# Editing a nanobody against a MarR family regulator

The target is a MarR family transcriptional regulator from Alphaproteobacteria.

Target sequence: MTPSEQTTRAWTSLLSVGQALLGDIEAELQTHGLPKLSWYDALFEIEKAGADGIRPYELKERLLLPQYGTSRLLDRIAKAGLVTREDVIGDGRGQIIRLTPKGIETRKEMWPIYAEMLIKSVQQKLSQPELDELVRLLGKLASTNKLRSSIP

Starting nanobody, numbered sequentially along the chain: QVQLVESGGGLVQAGGSLRLSCAASGAISRLNSVTWFRQAPGKEREFVAAVALRRGFTTYLPSVKGRFTISRDNAKNTVYLQMSSLKPEDTAVYYCGGSKDWPATEPEDIDYWGQGTQVTVSS

Here is the predicted structure of the unmutated complex.
């Protein structure tokens, strides 16, 4: 059995447009000396956890963008000085992750650039009814889970 | 197209100080970070310190924090690593790396490498 021509075209369009948009956004972030979107995703989820912090497994469940390993991502963010990791006394299962002041500043600096790119690349190219329909159609493809909207 | 040249290495007694320099030339406007790494014999390159060229943020390997300071002189296009309270464990070849990205704390993040400068700390 083979998929229809329109099924194949829908899939390759979704993949190629998604990759192109992600690349355009990340290229703009790079010109401003800012990290990739996977870092934004992590920083924002940690920010939402507030002063209580978040455990690595909770963060993994909240991330918008897929990651090969949340532990490796956190190690790199910590090396960059954007988060701290503190052991939980009497709990051998892991650490609590919190933003540093530099992490807060970095996340806040990234949003205006990210937002401008979304306006240029998506909002200005589609009418409001087209955006609503796109979200509805993508929701059907998302199986039993809804698309996450962790962007402020 | 970017060239990085390290200098300032040498032999020093434990407890001593050295200042390493990383002079950048060429298309240096393409760089967003400069990172110092070190490599002891038989070991992998280890992150030491980094500076964000646009934002000025610095970060350090925990074992050198408080002893090493990374800084830059924009007029000379040079990044420094001031090392103090040196220990025999700090003995290594020190490399500066330039990246088009920030943060750049892993060797695979580095686009341009210098040739390295030897630091030897005697006990």

All structures and effects described here are computational predictions, and real binding may differ.

## CDR3 and its neighbouring loops

The first design is Trp102→Tyr + Glu106→His, both in CDR3. Trp102 rests on target Pro35 and Leu82, while Glu106 lies against target Arg76 and forms a salt bridge with Lys79. The pair is predicted to be very harmful. The tyrosine settles along target Gly33 to Pro35, and the histidine keeps only the Arg76 contact. Losing both Leu82 and the salt bridge may be costly in this setting.

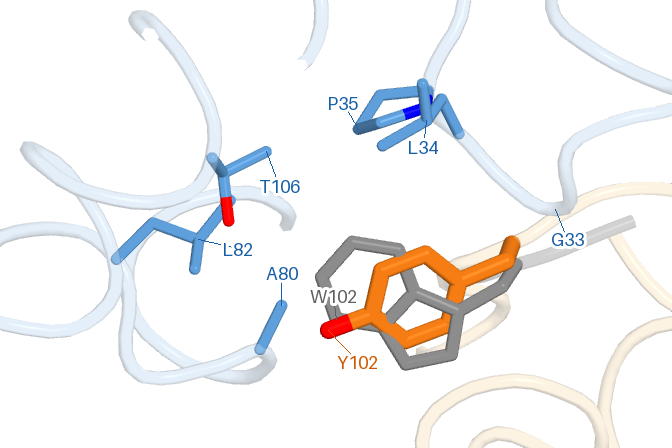
Trp102→Tyr near target Pro35 and Leu82, with the old side chain gray, the new one orange and target residues blue. These views use one predicted model apiece and draw its polar contacts as dashes; a bond that most other predictions lack is treated as absent in the text.

In Ile28→Thr + Lys100→Ser, CDR1's Ile28 has no lasting target contact and CDR3's Lys100 only grazes target Gln30. This is a much poorer predicted binder. Ser100 gains a hydrogen bond to Gln30 and Thr28 stays uninvolved, so the contacts do not explain the decline.

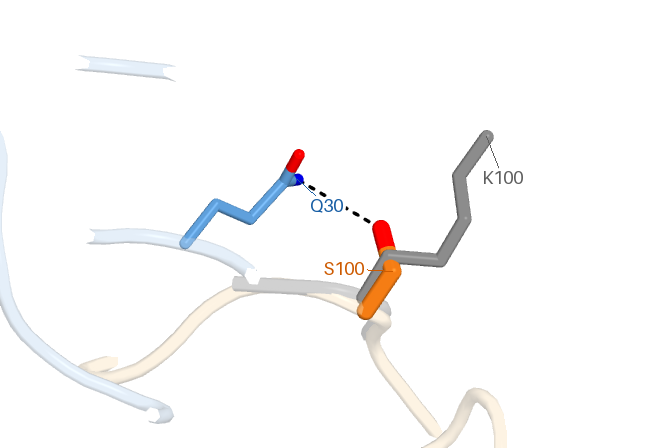
Lys100→Ser beside target Gln30.

Thr59→Asp + Glu106→Leu replaces the same glutamate and a CDR2 threonine that hydrogen-bonds to the backbone of target Lys79 and touches Ala80. The modelled interface deteriorates sharply, leaving no reliable binding mode. Aspartate may be repelled by the backbone oxygen, and leucine cannot form polar bonds.

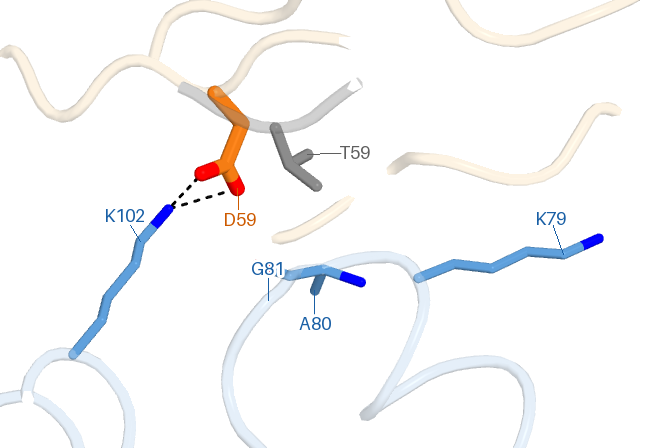
Thr59→Asp near target Lys79 and Ala80.

Arg55→Gln + Asp109→Ile alters two charged residues. CDR2's Arg55 touches target Leu34, hydrogen-bonds to Thr106 and pairs with Glu109; CDR3's Asp109 pairs with target Arg76. The edits are predicted to destabilize the complex severely. The nanobody's position becomes uncertain, plausibly because two salt bridges go at once.

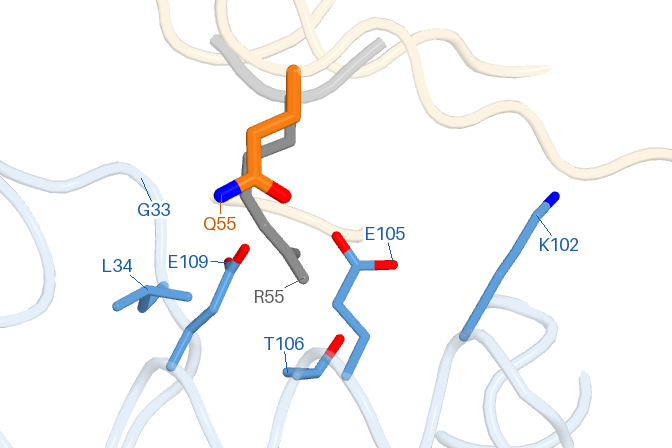
Arg55→Gln, overlaid on the parent's pose, near target Leu34, Thr106 and Glu109.

Arg54→Gln + Thr59→Trp lies within CDR2, where Arg54 bonds to the backbone of target Thr31 and touches His32, and Thr59 meets target Lys79 and Ala80. The result is a far poorer predicted binder, with no dependable placement. Tryptophan may be too bulky for the threonine's site, though either edit could be responsible.

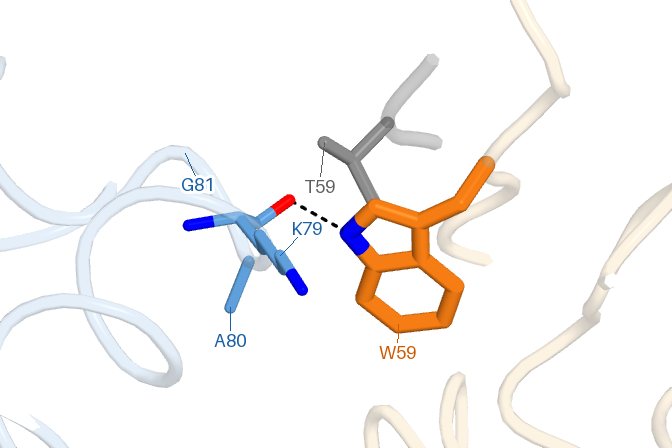
Thr59→Trp beside target Lys79, Ala80 and Gly81.

## CDR3 from the target's Pro35 loop to Arg76

Trp102→Tyr + Pro103→Ile changes adjacent residues: Trp102 covers target Pro35 and Leu82, and Pro103 touches target Pro35, Trp39 and Ala80. The modelled interface improves, and this design becomes the parent. Tyr102 lies on target Leu34 and Pro35, and Ile103 on Ala80. Binder Asp101 gains a salt bridge to target Lys36, while Arg54 shifts to target Gly33 and Arg55 moves its hydrogen bond from target Thr106 to the His32 backbone. Replacing the rigid proline may let CDR3 settle differently, although neither edit is tested alone.

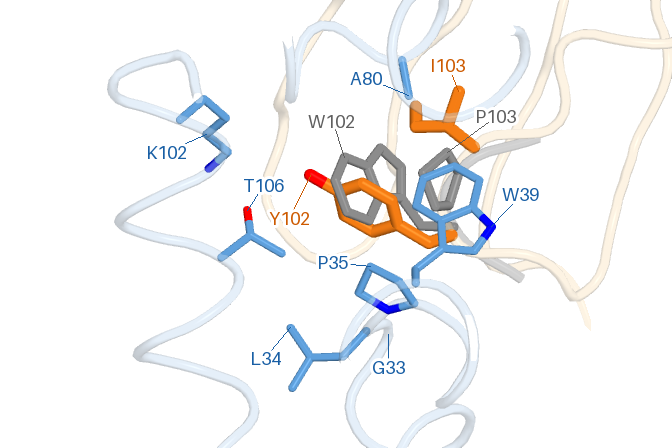
Trp102→Tyr + Pro103→Ile among target Leu34, Pro35, Trp39 and Ala80.

Thr105→Gln + Asp109→Trp replaces a CDR3 threonine resting on target Lys79 and the aspartate paired with target Arg76. It is predicted to be highly harmful, and no convincing complex emerges. Losing the negative charge beside Arg76 is one possible cause.

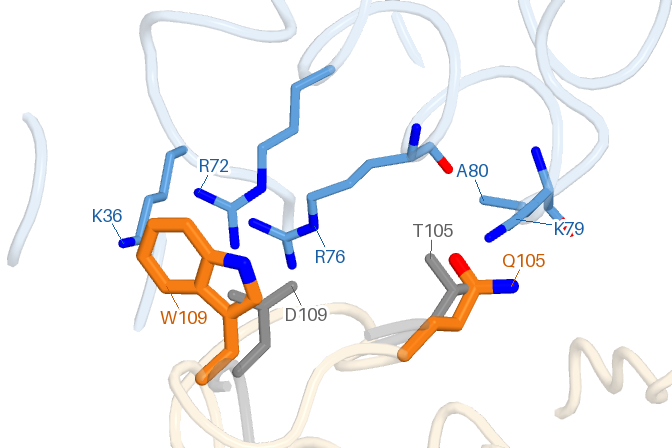
Thr105→Gln + Asp109→Trp near target Arg76 and Lys79.

With Arg54→Lys + Tyr102→Trp, the affected contacts are target Gly33 for the arginine and Leu34 and Pro35 for the tyrosine. The change is predicted to be harmless but no advance, so the parent stays. Lys54 bonds to the target's Thr31 backbone, and Trp102 reaches further, to target Trp39, Leu82 and Thr106, while Ile103 leaves Ala80. Broader contact by one ring need not improve the whole.

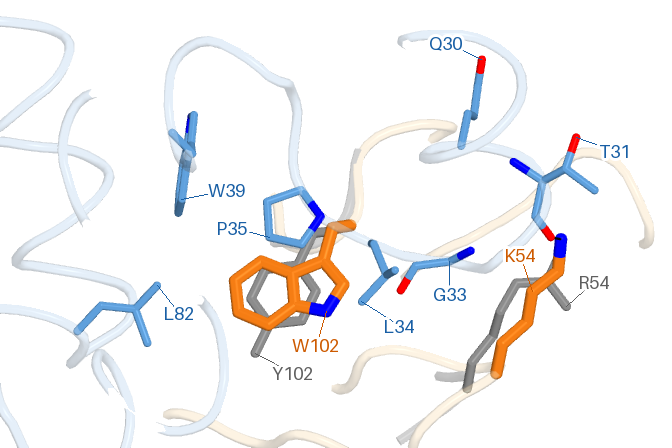
Tyr102→Trp + Arg54→Lys near target Thr31, Gly33, Pro35 and Trp39.

Asp101→Glu + Thr105→Gln lengthens the side chains facing target Lys36 and Lys79, respectively. This is predicted to destabilize the complex greatly. Both contacts survive, and Gln105 adds a bond to the target's Arg76 backbone, but binder Thr59 and Ile103 lose target Ala80. The longer side chains may hold their neighbours away from that patch.

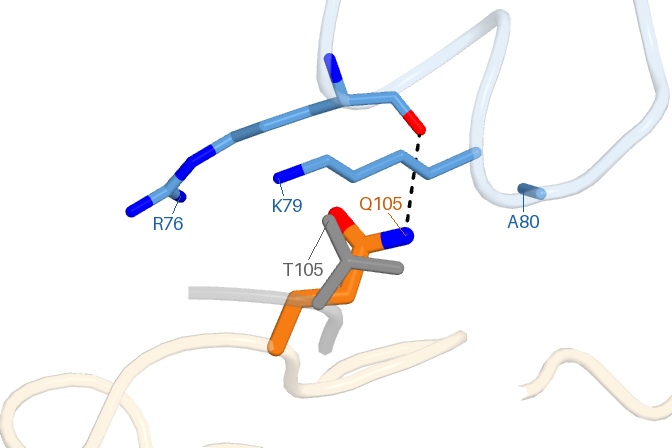
Thr105→Gln beside target Arg76, Lys79 and Ala80.

Next is Thr105→Ser + Glu106→Ile, where both old residues contact target Lys79 and the glutamate also touches Arg76. The modelled interface deteriorates markedly. Ser105 still meets Lys79, but Ile106 hardly reaches Arg76, and binder Glu108 loses a salt bridge to target Arg72. A branched hydrocarbon probably suits this charged surface poorly.

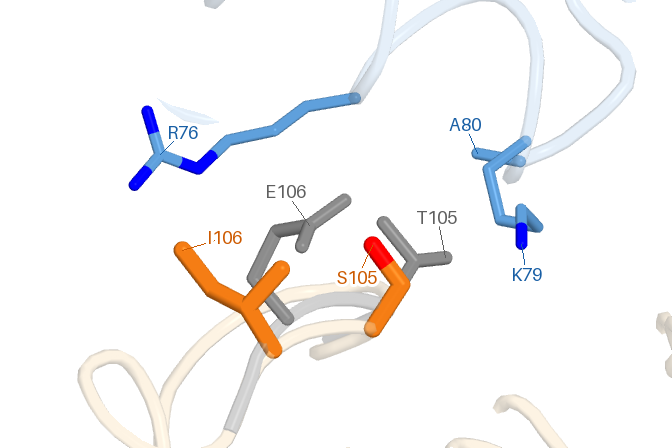
Thr105→Ser + Glu106→Ile facing target Arg76 and Lys79.

## Binder position 102 and the surrounding contacts

Arg54→Lys + Tyr102→Phe again edits the residues on target Gly33 and on Leu34 and Pro35. The modelled interface is about as good as the parent's, and the edits are not kept. Lys54 bonds to the target's Thr31 backbone, and Phe102 retains both contacts and adds target Trp39. The tyrosine hydroxyl appears dispensable.

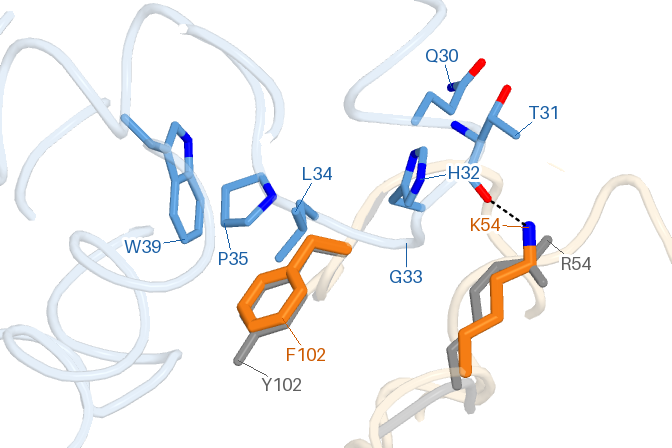
Tyr102→Phe + Arg54→Lys near target Thr31, Leu34, Pro35 and Trp39.

Asn32→Leu + Tyr102→Ile replaces that ring along with a CDR1 asparagine that hydrogen-bonds to the backbone of target Gln30. This is a much poorer predicted binder, without a settled pose. Leucine's side chain cannot make that bond, and isoleucine lacks a flat face to lay against target Pro35; either could matter.

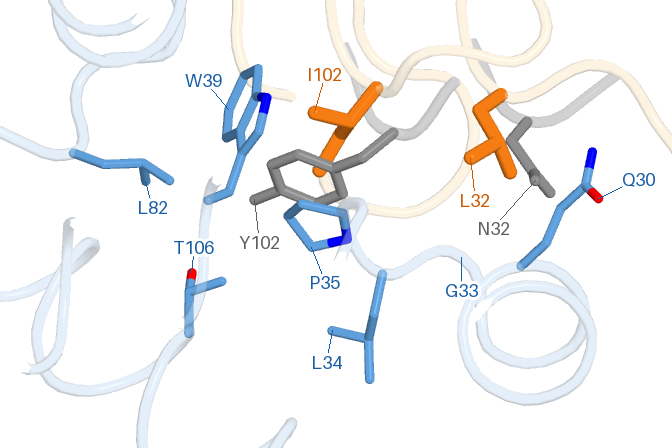
Tyr102→Ile + Asn32→Leu near target Gln30, Leu34 and Pro35.

In Arg55→Phe + Tyr102→Val, both old residues touch target Leu34, and Arg55 also bonds to the target's His32 backbone and Glu109. The pair is predicted to be severely harmful, and the complex cannot be placed reliably. Phenylalanine forfeits the polar bonds, and valine is probably too small to substitute for a ring.

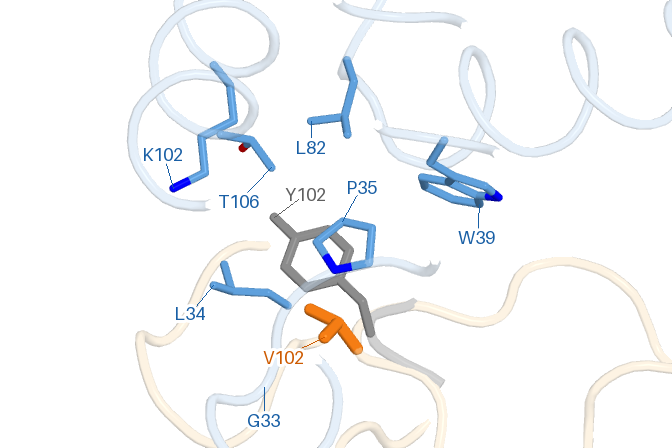
Tyr102→Val, overlaid on the parent's pose, near target Leu34, Pro35 and Trp39.

Tyr102→Phe + Glu106→Arg changes the ring on target Leu34 and Pro35 and reverses the charge facing target Arg76 and Lys79. It is predicted to destabilize the complex strongly. Phe102 remains in contact, but Arg106 sits close to the equally positive Arg76, and binder Asp101 loses target Lys36. Since phenylalanine was tolerated earlier, repulsion is the likelier cause.

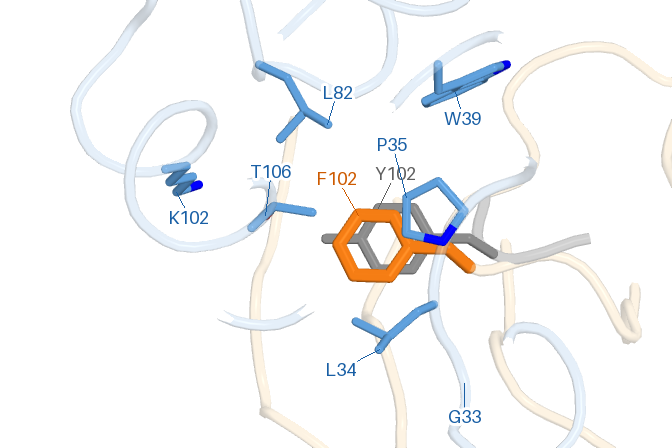
Tyr102→Phe among target Gly33, Leu34, Pro35 and Leu82.

Tyr102→Glu + Ile103→Tyr edits the pair covering target Leu34, Pro35 and Ala80. The modelled interface deteriorates drastically, with no trustworthy arrangement. Glutamate would bring charge into a nonpolar patch, and tyrosine may crowd Ala80.

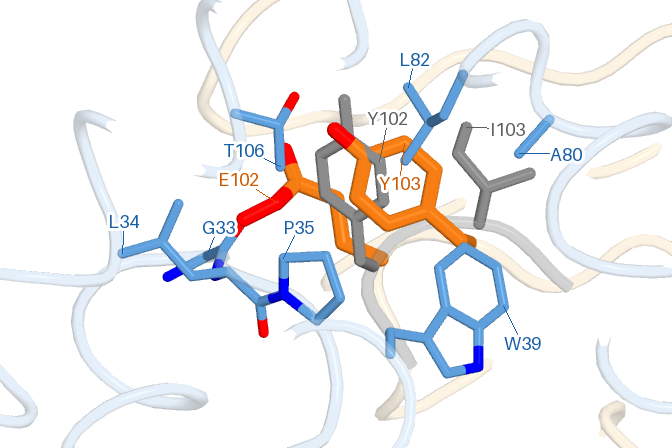
Tyr102→Glu + Ile103→Tyr near target Leu34, Pro35 and Ala80.

## Contacts with target Gln30 and the Lys79 helix

Asn32→Arg + Thr105→Ser replaces the residues meeting the target's Gln30 backbone and Lys79. It is a poorer predicted binder, though less drastically so. Arg32 keeps the hydrogen bond and lies against Gln30, and Ser105 still touches Lys79, so the contacts offer no clear explanation.

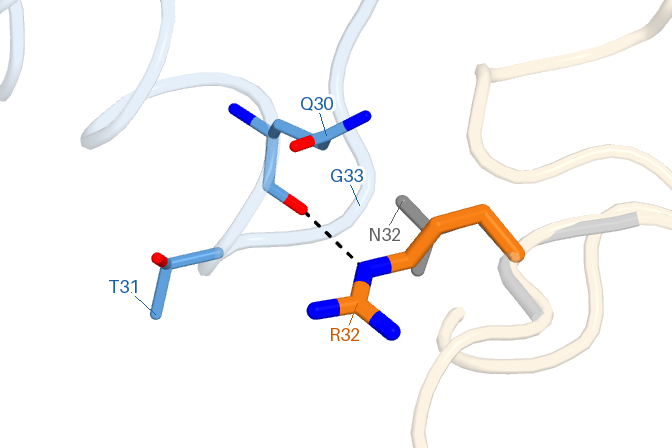
Asn32→Arg near target Gln30, Thr31 and Gly33.

Asn32→Leu + Thr105→Glu affects the same contacts with target Gln30 and Lys79. These edits are predicted to be very harmful, leaving the binding mode unresolved. Glutamate could in principle pair with Lys79, but its length, or leucine's inability to hydrogen-bond, may outweigh that.

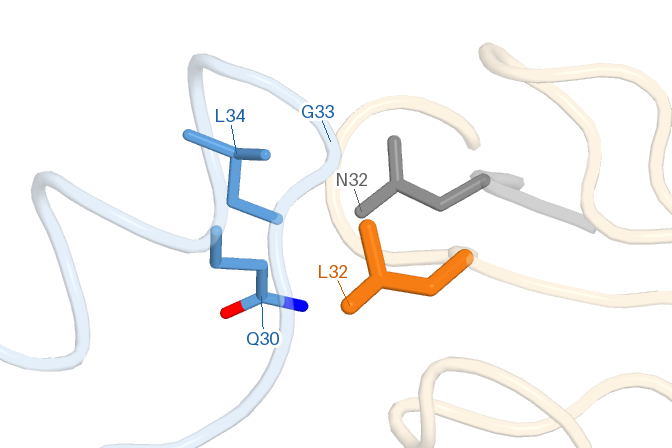
Asn32→Leu beside target Gln30, Gly33 and Leu34.

Phe57→Trp + Glu106→His changes a CDR2 ring resting on target Lys102 and the glutamate contacting target Arg76 and Lys79. The pair is predicted to be helpful and is kept. Trp57 retains Lys102 and adds a hydrogen bond to the target's Ala80 backbone, which a phenylalanine side chain cannot make. His106 gives up the salt bridge but still touches Arg76 and now hydrogen-bonds to target Asp75. That bond was absent in the first design, so histidine's value may depend on its surroundings, or Trp57 may supply the gain.

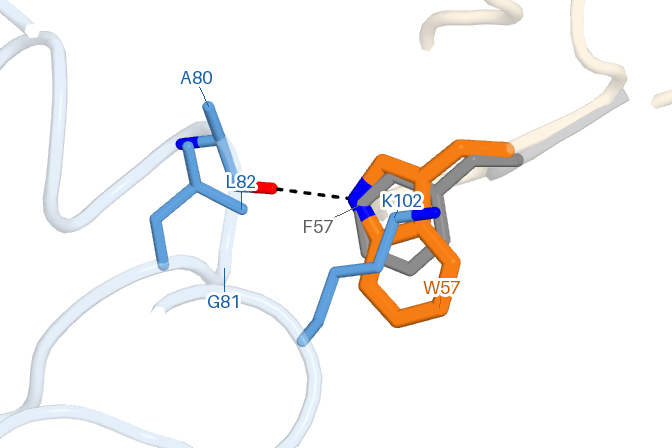
Phe57→Trp near target Ala80, Leu82 and Lys102.

## What the target asks of a binder

The best design is a better predicted binder than the starting nanobody, has a confidently modelled interface, and carries Phe57→Trp + Trp102→Tyr + Pro103→Ile + Glu106→His.

Final sequence: QVQLVESGGGLVQAGGSLRLSCAASGAISRLNSVTWFRQAPGKEREFVAAVALRRGWTTYLPSVKGRFTISRDNAKNTVYLQMSSLKPEDTAVYYCGGSKDYIATHPEDIDYWGQGTQVTVSS

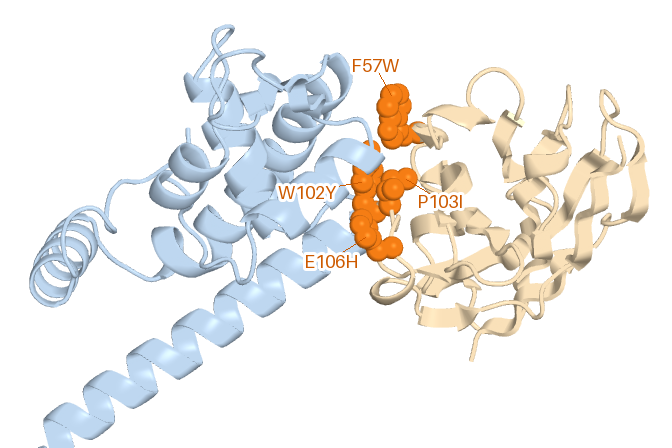
The whole final complex, with the target pale blue, the binder pale orange and the edited side chains as orange spheres.

The predictions favor an aromatic residue at binder position 102, over target Leu34 and Pro35: tyrosine, phenylalanine and tryptophan can all serve. Beside it, Ile103 covers target Ala80, which binder Thr59 and Trp57 also engage. Binder Asn32, Arg55, Trp57 and Thr59 donate hydrogen bonds to the target's backbone, and position 54 accepts arginine or lysine.

Around this centre, the predictions favor complementary charges: binder Arg55 against target Glu109, Asp101 against target Lys36, and Glu108 and Asp109 against target Arg76. Threonine is preferred at binder position 105, with glutamate or, in suitable surroundings, histidine at 106.

They disfavor non-aromatic residues at binder position 102, arginine or aliphatic residues at 106, leucine at 32, aspartate or tryptophan at 59, and loss of charge at 55 or 109. Because every design pairs two edits, these single-position preferences remain inferences.